# Reading a nanobody interface with PqqD

A phenylalanine at the end of a helix, touched by two of the starting nanobody's loops, is the landmark of this site. The target is coenzyme PQQ synthesis protein D (PqqD) from Bacillota, or possibly one domain of it.

Target sequence: MKYAIQPGVLLETVCDEHLLIATGEARGKVPYVKNLNETGAWFWQLFEKQLDLAQIEQQAIQTFHISAEQAHNALTAFFGKLQNDGYLIVPKE

Starting nanobody: QVQLVESGGGLVQAGGSLKVSCAASGRSVSQLDLAWFRQAPGKEREFVSGILGEFLPIYADSVKGRFTISRDNTKNTVSLQMDSLKPEDTAVYYCAATSGLPEYFTSPNGYDYWGQGTQVTVSS

This is the structural model for those sequences.
Amino acid sequence: MKYAIQPGVLLETVCDEHLLIATGEARGKVPYVKNLNETGAWFWQLFEKQLDLAQIEQQAIQTFHISAEQAHNALTAFFGKLQNDGYLIVPKE
Amino acid sequence: QVQLVESGGGLVQAGGSLKVSCAASGRSVSQLDLAWFRQAPGKEREFVSGILGEFLPIYADSVKGRFTISRDNTKNTVSLQMDSLKPEDTAVYYCAATSGLPEYFTSPNGYDYWGQGTQVTVSS
């Protein structure tokens, strides 16, 4: 599944807190603010850098020293939750 | 700045259940990656379970299907429900956390903050 960031959602980092915030079009579509821990922010930032899910999985395997299955399950859960909450969308083709 | 305090340890018969909990202070558990480790006498500290990011529980093979890790953001706790306990599960159980990336997720070296541990003893 191919995700895109909901227009208006930004990641801001303030005093060691990573916050997904809704601006512009995203206001009213998502919770105002969602905290991500360092690992969550790291996944989001790789996605912002245009890495696809397979590339992010490889980075997770290398960074956390976990199996391919664990990395795949982690990313599926992470992006799936953010999509369900409206921070990510599945764009029309 | 993060303090971790484990509770809930005790003595239990083989086949029984026990829940250990870890209260965090200084930071929200939502800002941390959290794990449980254990150490039996004469052995090295070993990974039991952790939560990668906010959503993926990971378990050591020896506890899969028997242990369940959970996080409660409201109480600021992480807990380990231990079912079908065996004498081999006897150990001091430690809560561990990092506010950075847990590079080496199943190694103690991936975690910056540690509790003092809670003893779990499983009698045969």

That landmark is target F64. Numbering runs sequentially along each chain, without an antibody scheme. Every structure and outcome here is computed rather than measured. Each step edits the binder and is compared with the template, the best design so far.

## Step 1

What does D33Q in CDR1 do?

Result: The design ranks worse and is set aside. Glutamine keeps the aspartate's hydrogen bonds to target N37 and T39, so lost bonds do not explain the drop. The negative charge may matter.

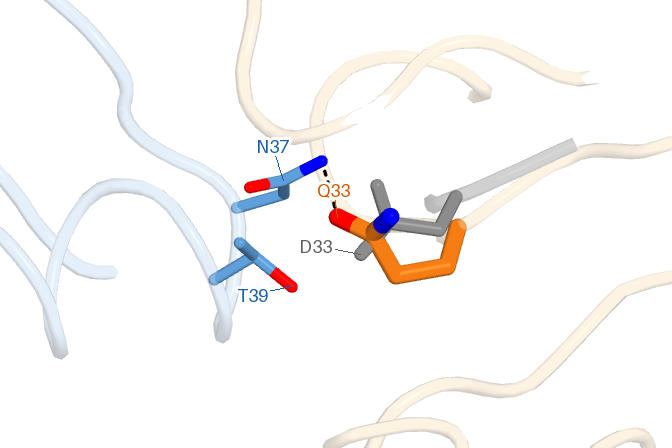
D33Q beside target N37 and T39, with the old side chain gray, the new one orange and target residues blue. Here and below, any dashes link polar atoms that lie close in one sampled model; the text goes by what most predictions agree on, which may be fewer bonds.

## Step 2

How do Q31E in CDR1 and P102L in CDR3 fare?

Result: Predicted binding is greatly reduced, and the template stays. Binder Q31 hydrogen-bonds to target E17 and P102 rests against target F64, but the variant cannot be placed reliably. Repulsion between glutamates or a loosened CDR3 could be responsible.

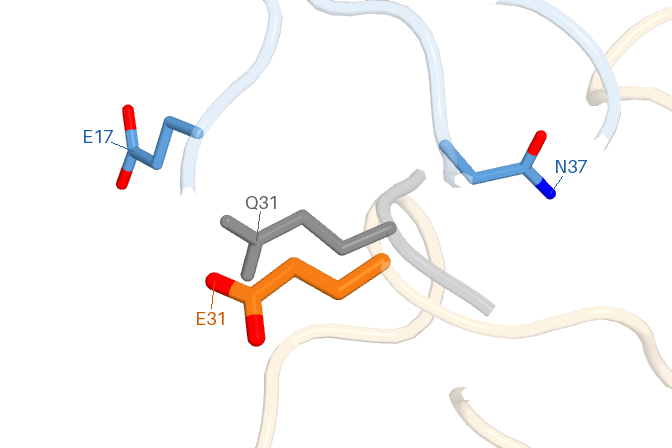
Q31E with target E17 and N37.

## Step 3

What follows from L52I in CDR2 with E103H in CDR3?

Result: The pair is computed to be unfavorable and is dropped. Leucine lies against target T39 and F64, whereas isoleucine meets target F43 and I66, perhaps because it branches nearer the backbone. Position 103 stays peripheral. Neither edit is isolated.

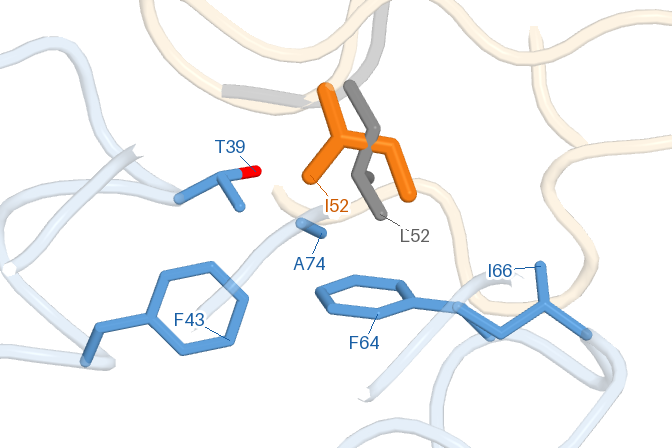
L52I among target T39, F43, F64, I66 and A74.

## Step 4

How does S30Q in CDR1 with Y104N in CDR3 compare?

Result: It ranks about level, so the template stands. Position 30 only grazes the target loop around N37 with either side chain. Asparagine replaces tyrosine against target H65, while binder I58 and F105 lose touch with target Q70 and I66, respectively.

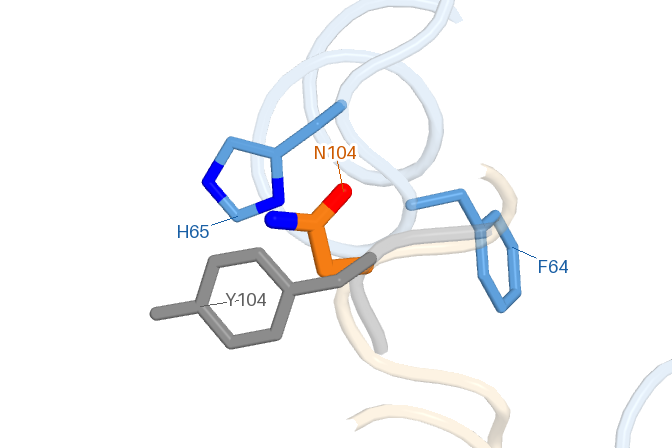
Y104N with target F64 and H65.

## Step 5

What about Y104F alone?

Result: Predicted binding is essentially unchanged, and the edit is not kept. Phenylalanine leans on target H65 as tyrosine does, suggesting that the hydroxyl contributes little.

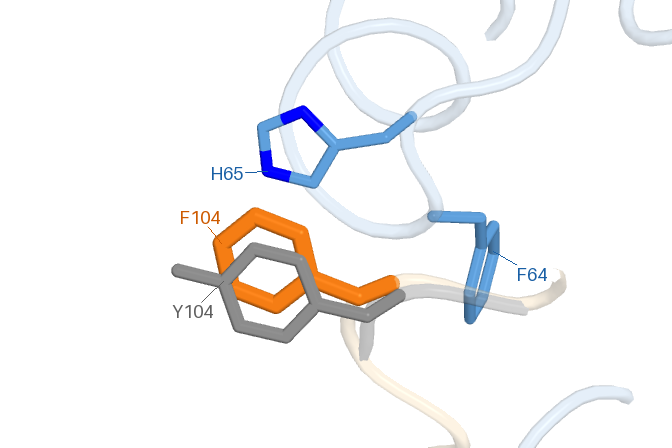
Y104F with target F64 and H65.

## Step 6

What do L32I in CDR1 and S99G in CDR3 do?

Result: The variant ranks worse and is discarded. Binder L32 makes a backbone hydrogen bond to target N37, which I32 merely brushes. Position 99 remains marginal to target E38. Either isoleucine's branching or glycine's flexibility might shift the backbone.

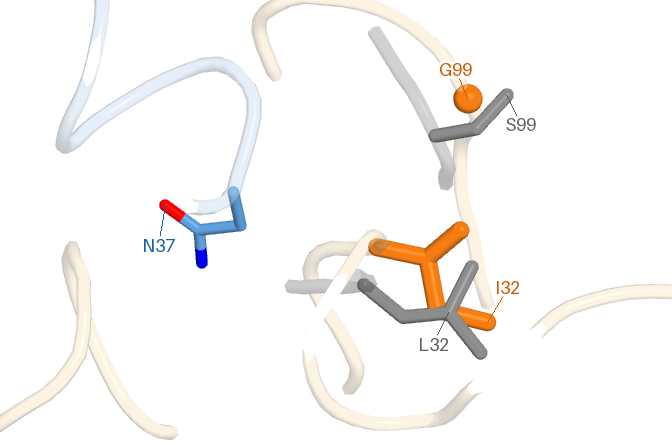
L32I and S99G, with target N37.

## Step 7

How does Q31L in CDR1 fare with Y104D, F105Y and N109D in CDR3?

Result: Predicted binding is reduced, leaving the template in place. Leucine touches target E17 and N35 but cannot form glutamine's hydrogen bond. Binder Y105 keeps the backbone bond to target F64 but loses target I66. Binder D104 still meets target H65, and position 109 makes no lasting contact. The cost cannot be assigned to one edit.

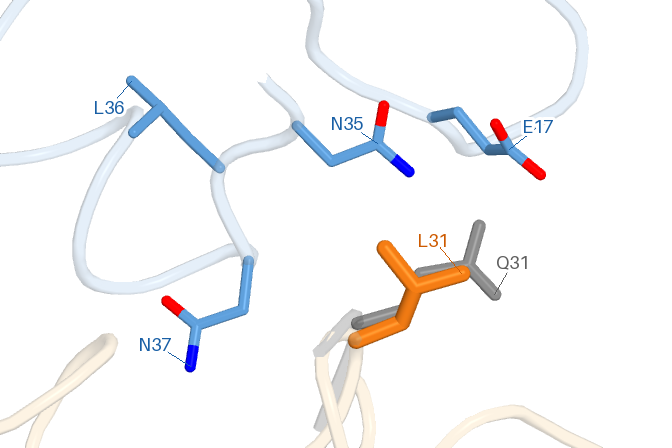
Q31L with target E17, N35, L36 and N37.

## Step 8

What if Q31L and F105Y come with L101I and E103R in CDR3?

Result: This set ranks worse and is not kept. In the template, binder L101 nestles among target E38, T39, W42 and F64, where isoleucine's shape might fit less well. The variant's placement is too uncertain to check this or to separate the edits.

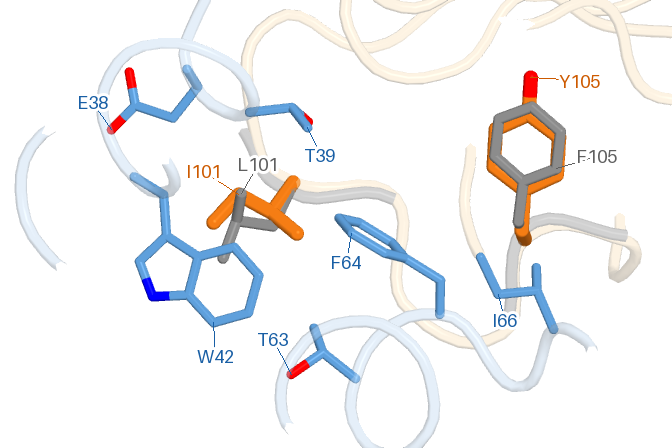
L101I and F105Y with target E38, T39, W42, T63, F64 and I66.

## Step 9

What does L101G do alone?

Result: It is computed to be strongly unfavorable, so leucine stays. Glycine removes the side chain lying against target W42 and F64, and no dependable complex emerges. L101 probably serves as a hydrophobic anchor, though glycine may also loosen the loop.

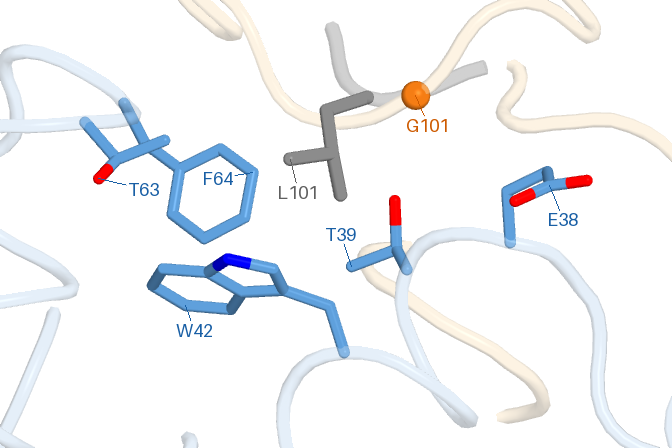
L101G with target E38, T39, W42, T63 and F64.

## Step 10

How does D33E in CDR1 compare?

Result: The ranking holds about steady, and aspartate is retained. Glutamate keeps the hydrogen bonds to target N37 and T39 and adds one to the T39 backbone. Since the similarly sized glutamine ranks worse, the carboxylate appears to matter more than length.

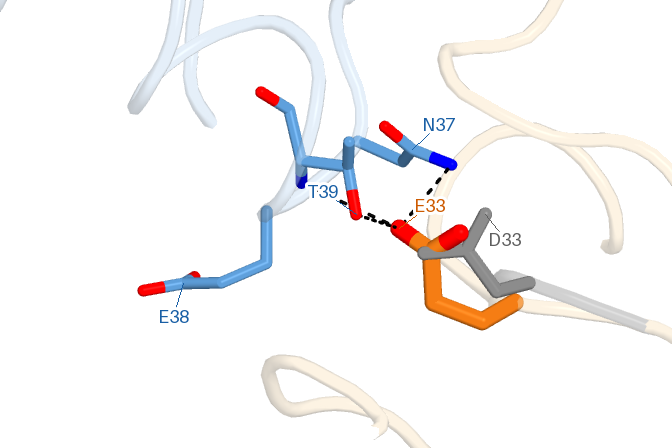
D33E with target N37, E38 and T39.

## Step 11

What happens when L32I and L52I are combined?

Result: The design ranks far worse and is dropped. The template's backbone bond from L32 to target N37, and L52's contacts with target T39 and F64, give way to an uncertain arrangement. Both edits appear in earlier losing pairs, which casts suspicion on isoleucine without isolating either position.

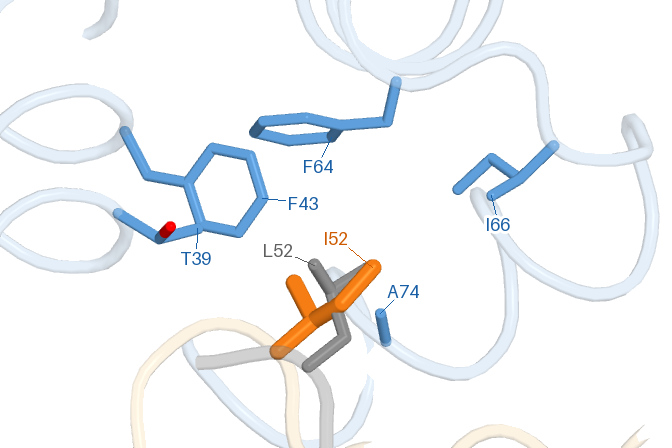
L52I with target T39, F43, F64, I66 and A74.

## Step 12

What do L56F in CDR2 and Y104R in CDR3 do?

Result: Predicted binding is improved, and this becomes the template. Phenylalanine covers target Q70, N73 and A74 as leucine does, plausibly with more surface against the helix. Binder R104 stays against target H65 and gains a backbone-to-backbone hydrogen bond with target T63. Either edit could supply the gain.

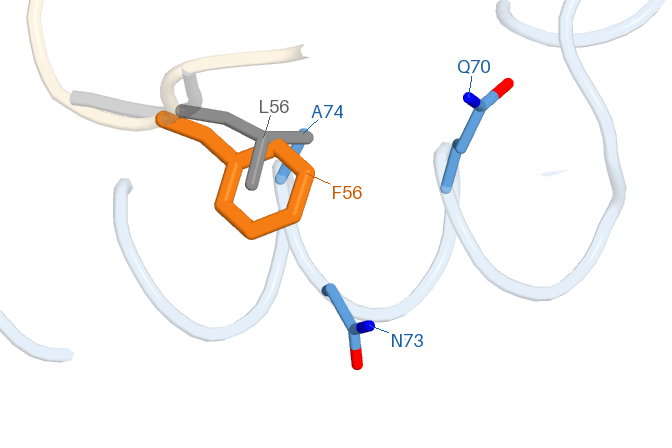
L56F with target Q70, N73 and A74.

## Step 13

How do F55W and F56I in CDR2 fare with R104G and F105Y in CDR3?

Result: Together they rank worse, and the template holds. Tryptophan adds contacts with target K34 and A77, but I56 retains only target A74. Binder G104 keeps the backbone bond to target T63 while losing target H65, and Y105 adds target I66. Binder D33 also loses its bond to target N37. The losses may outweigh the additions.

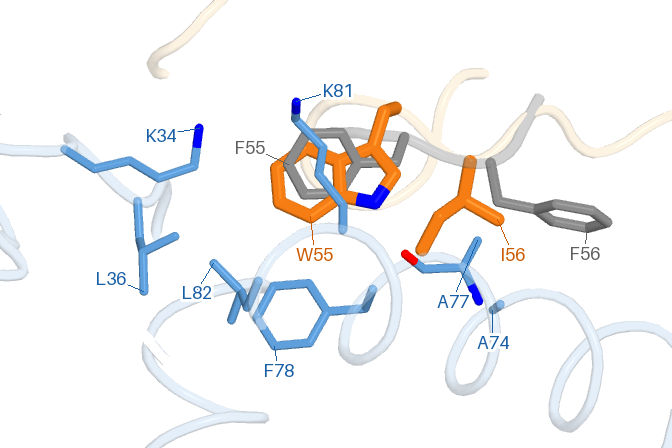
F55W and F56I with target K34, L36, A74, A77, F78, K81 and L82.

## Step 14

What is the effect of G110E in CDR3?

Result: Predicted binding is sharply reduced, so glycine remains. Neither residue has a stable target contact, yet binder R104 loses its bond to target T63 and F105 its side-chain contact with target F64. Glycine may permit a loop shape that glutamate disfavors.

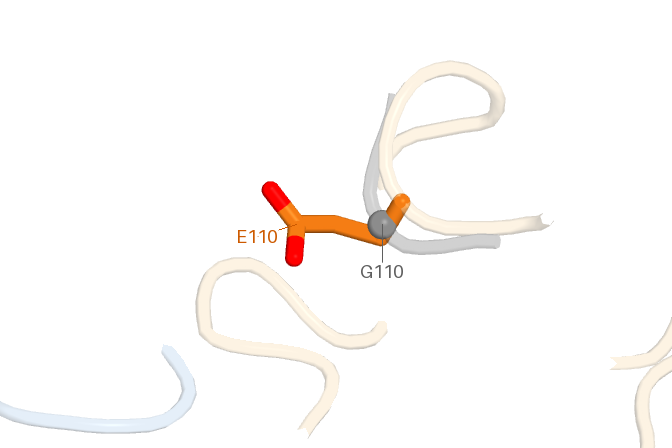
G110E, with no target residue near enough to draw.

## Step 15

What comes of Q31T in CDR1 with T106K in CDR3?

Result: The pair ranks better and forms the new template. Threonine touches target E17, as glutamine does in the preceding template, without a hydrogen bond. Lysine just reaches target Q70, and binder I58 regains contact there. These small shifts do not clearly explain the gain.

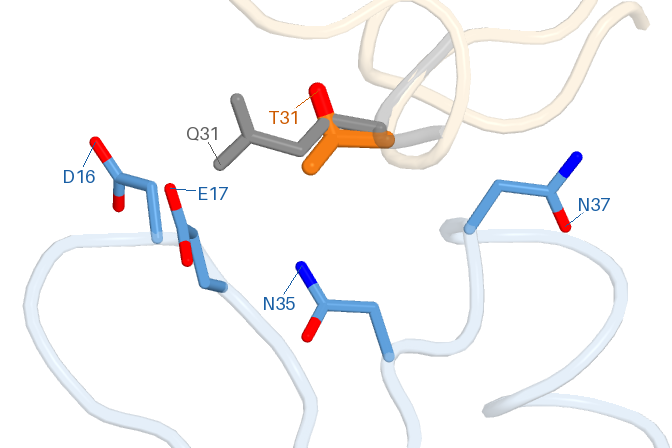
Q31T with target D16, E17, N35 and N37.

## Step 16

How do D33H in CDR1 and I58L in CDR2 fare?

Result: They are computed to be highly unfavorable and are discarded. Histidine keeps the bonds to target N37 and T39 and presses against target N37 through T39, while L58 still meets target Q70. Binder R104 and F105 lose their backbone bonds to target T63 and F64. A bulky ring lacking the negative charge may disturb the fit, though I58L could contribute.

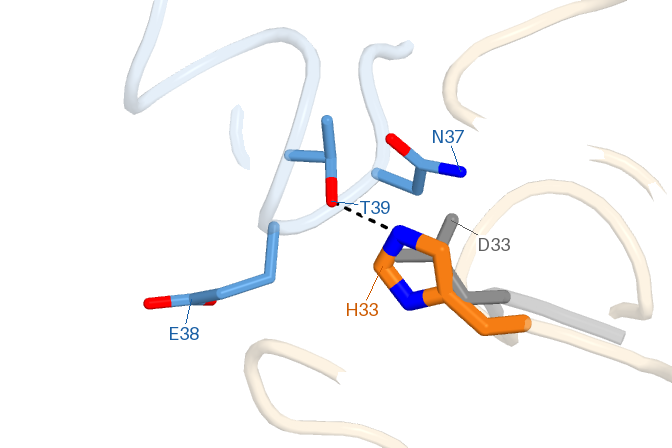
D33H with target N37, E38 and T39.

## Step 17

What does E54M in CDR2 do?

Result: It ranks better, and methionine joins the template. Glutamate, initially paired with target K34, now lies against target L36 and F78 and bonds to the target N37 backbone. Methionine gives up that bond and rests against target L36 and N37. An uncharged side chain probably suits these largely nonpolar surroundings. Binder K106 also gains a hydrogen bond to target Q70.

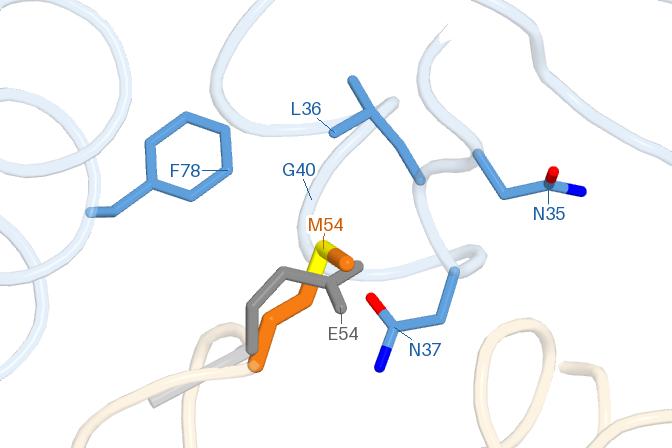
E54M with target N35, L36, N37, G40 and F78.

## Step 18

How do L52Y and G53F in CDR2 fare with G100K and K106T in CDR3?

Result: Predicted binding is improved, and the template takes all four edits. Where glycine makes only glancing contact, F53 lies against target T39, F43, F64, I66 and A74 and forms a backbone hydrogen bond to T39. Binder Y52 gives up leucine's contacts with target F64 and A74, K100 only skims target E38, and T106 loses the bond to target Q70. Filling the hydrophobic hollow with F53 is a plausible cause, but it is not isolated.

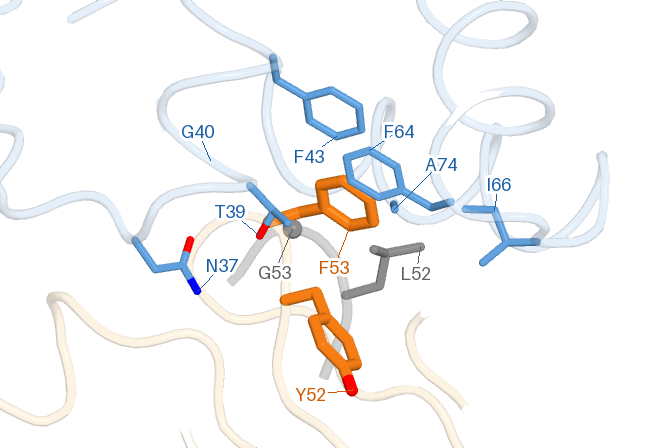
G53F and L52Y with target N37, T39, G40, F43, F64, I66 and A74.

## Step 19

What does F105Y in CDR3 do alone?

Result: It is computed to be roughly neutral and is not adopted. Phenylalanine touches target T39, F64 and I66, while tyrosine keeps only I66. CDR2 contacts both appear and disappear, so the contacts do not readily explain the tie.

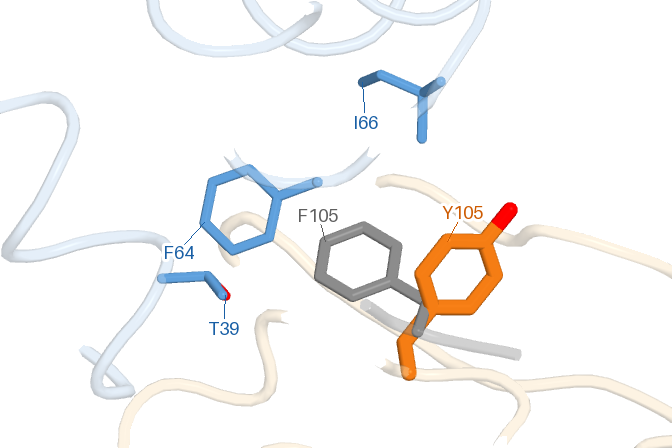
F105Y with target T39, F64 and I66.

## The resulting design

The best design comes from step 18 and ranks far better than the start, with a confidently predicted interface. It carries Q31T, L52Y, G53F, E54M, L56F, G100K and Y104R, with position 106 back to threonine.

Final nanobody: QVQLVESGGGLVQAGGSLKVSCAASGRSVSTLDLAWFRQAPGKEREFVSGIYFMFFPIYADSVKGRFTISRDNTKNTVSLQMDSLKPEDTAVYYCAATSKLPERFTSPNGYDYWGQGTQVTVSS

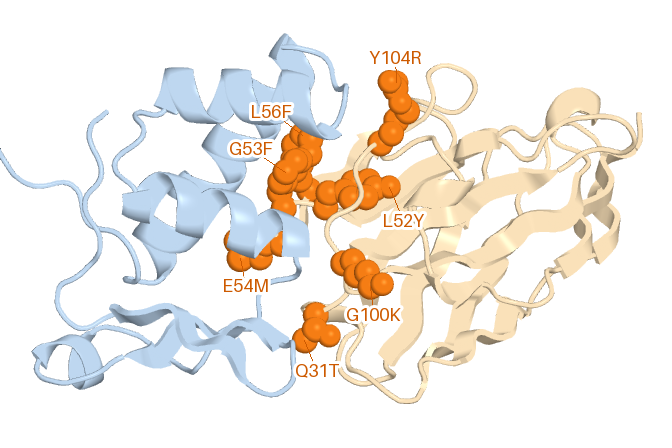
The final complex, with the target pale blue, the binder pale orange and side chains that differ from the start as orange spheres.

## What this target wants

The predictions favor hydrophobic side chains around target F64: binder L101 beside target W42, an aromatic ring at binder 105 and, with less direct evidence, F53 reaching target F43 and I66. In CDR2, they favor methionine over glutamate at 54, near target L36 and F78. The best design also lays binder F55 and F56 along the target helix from N73 to K81.

At target N37 and T39, the predictions favor a carboxylate at binder 33, accompanied by backbone hydrogen bonds from binder 30, 32, 53 and 54. Binder 104, against target H65, appears tolerant of varied side chains.

The clearest edits to avoid are those that strip the side chain from L101, replace G110 with glutamate or trade D33 for glutamine. Histidine at 33, isoleucine at 32 or 52, and an acid at 31 facing target E17 are also suspect, though each appears only alongside other edits.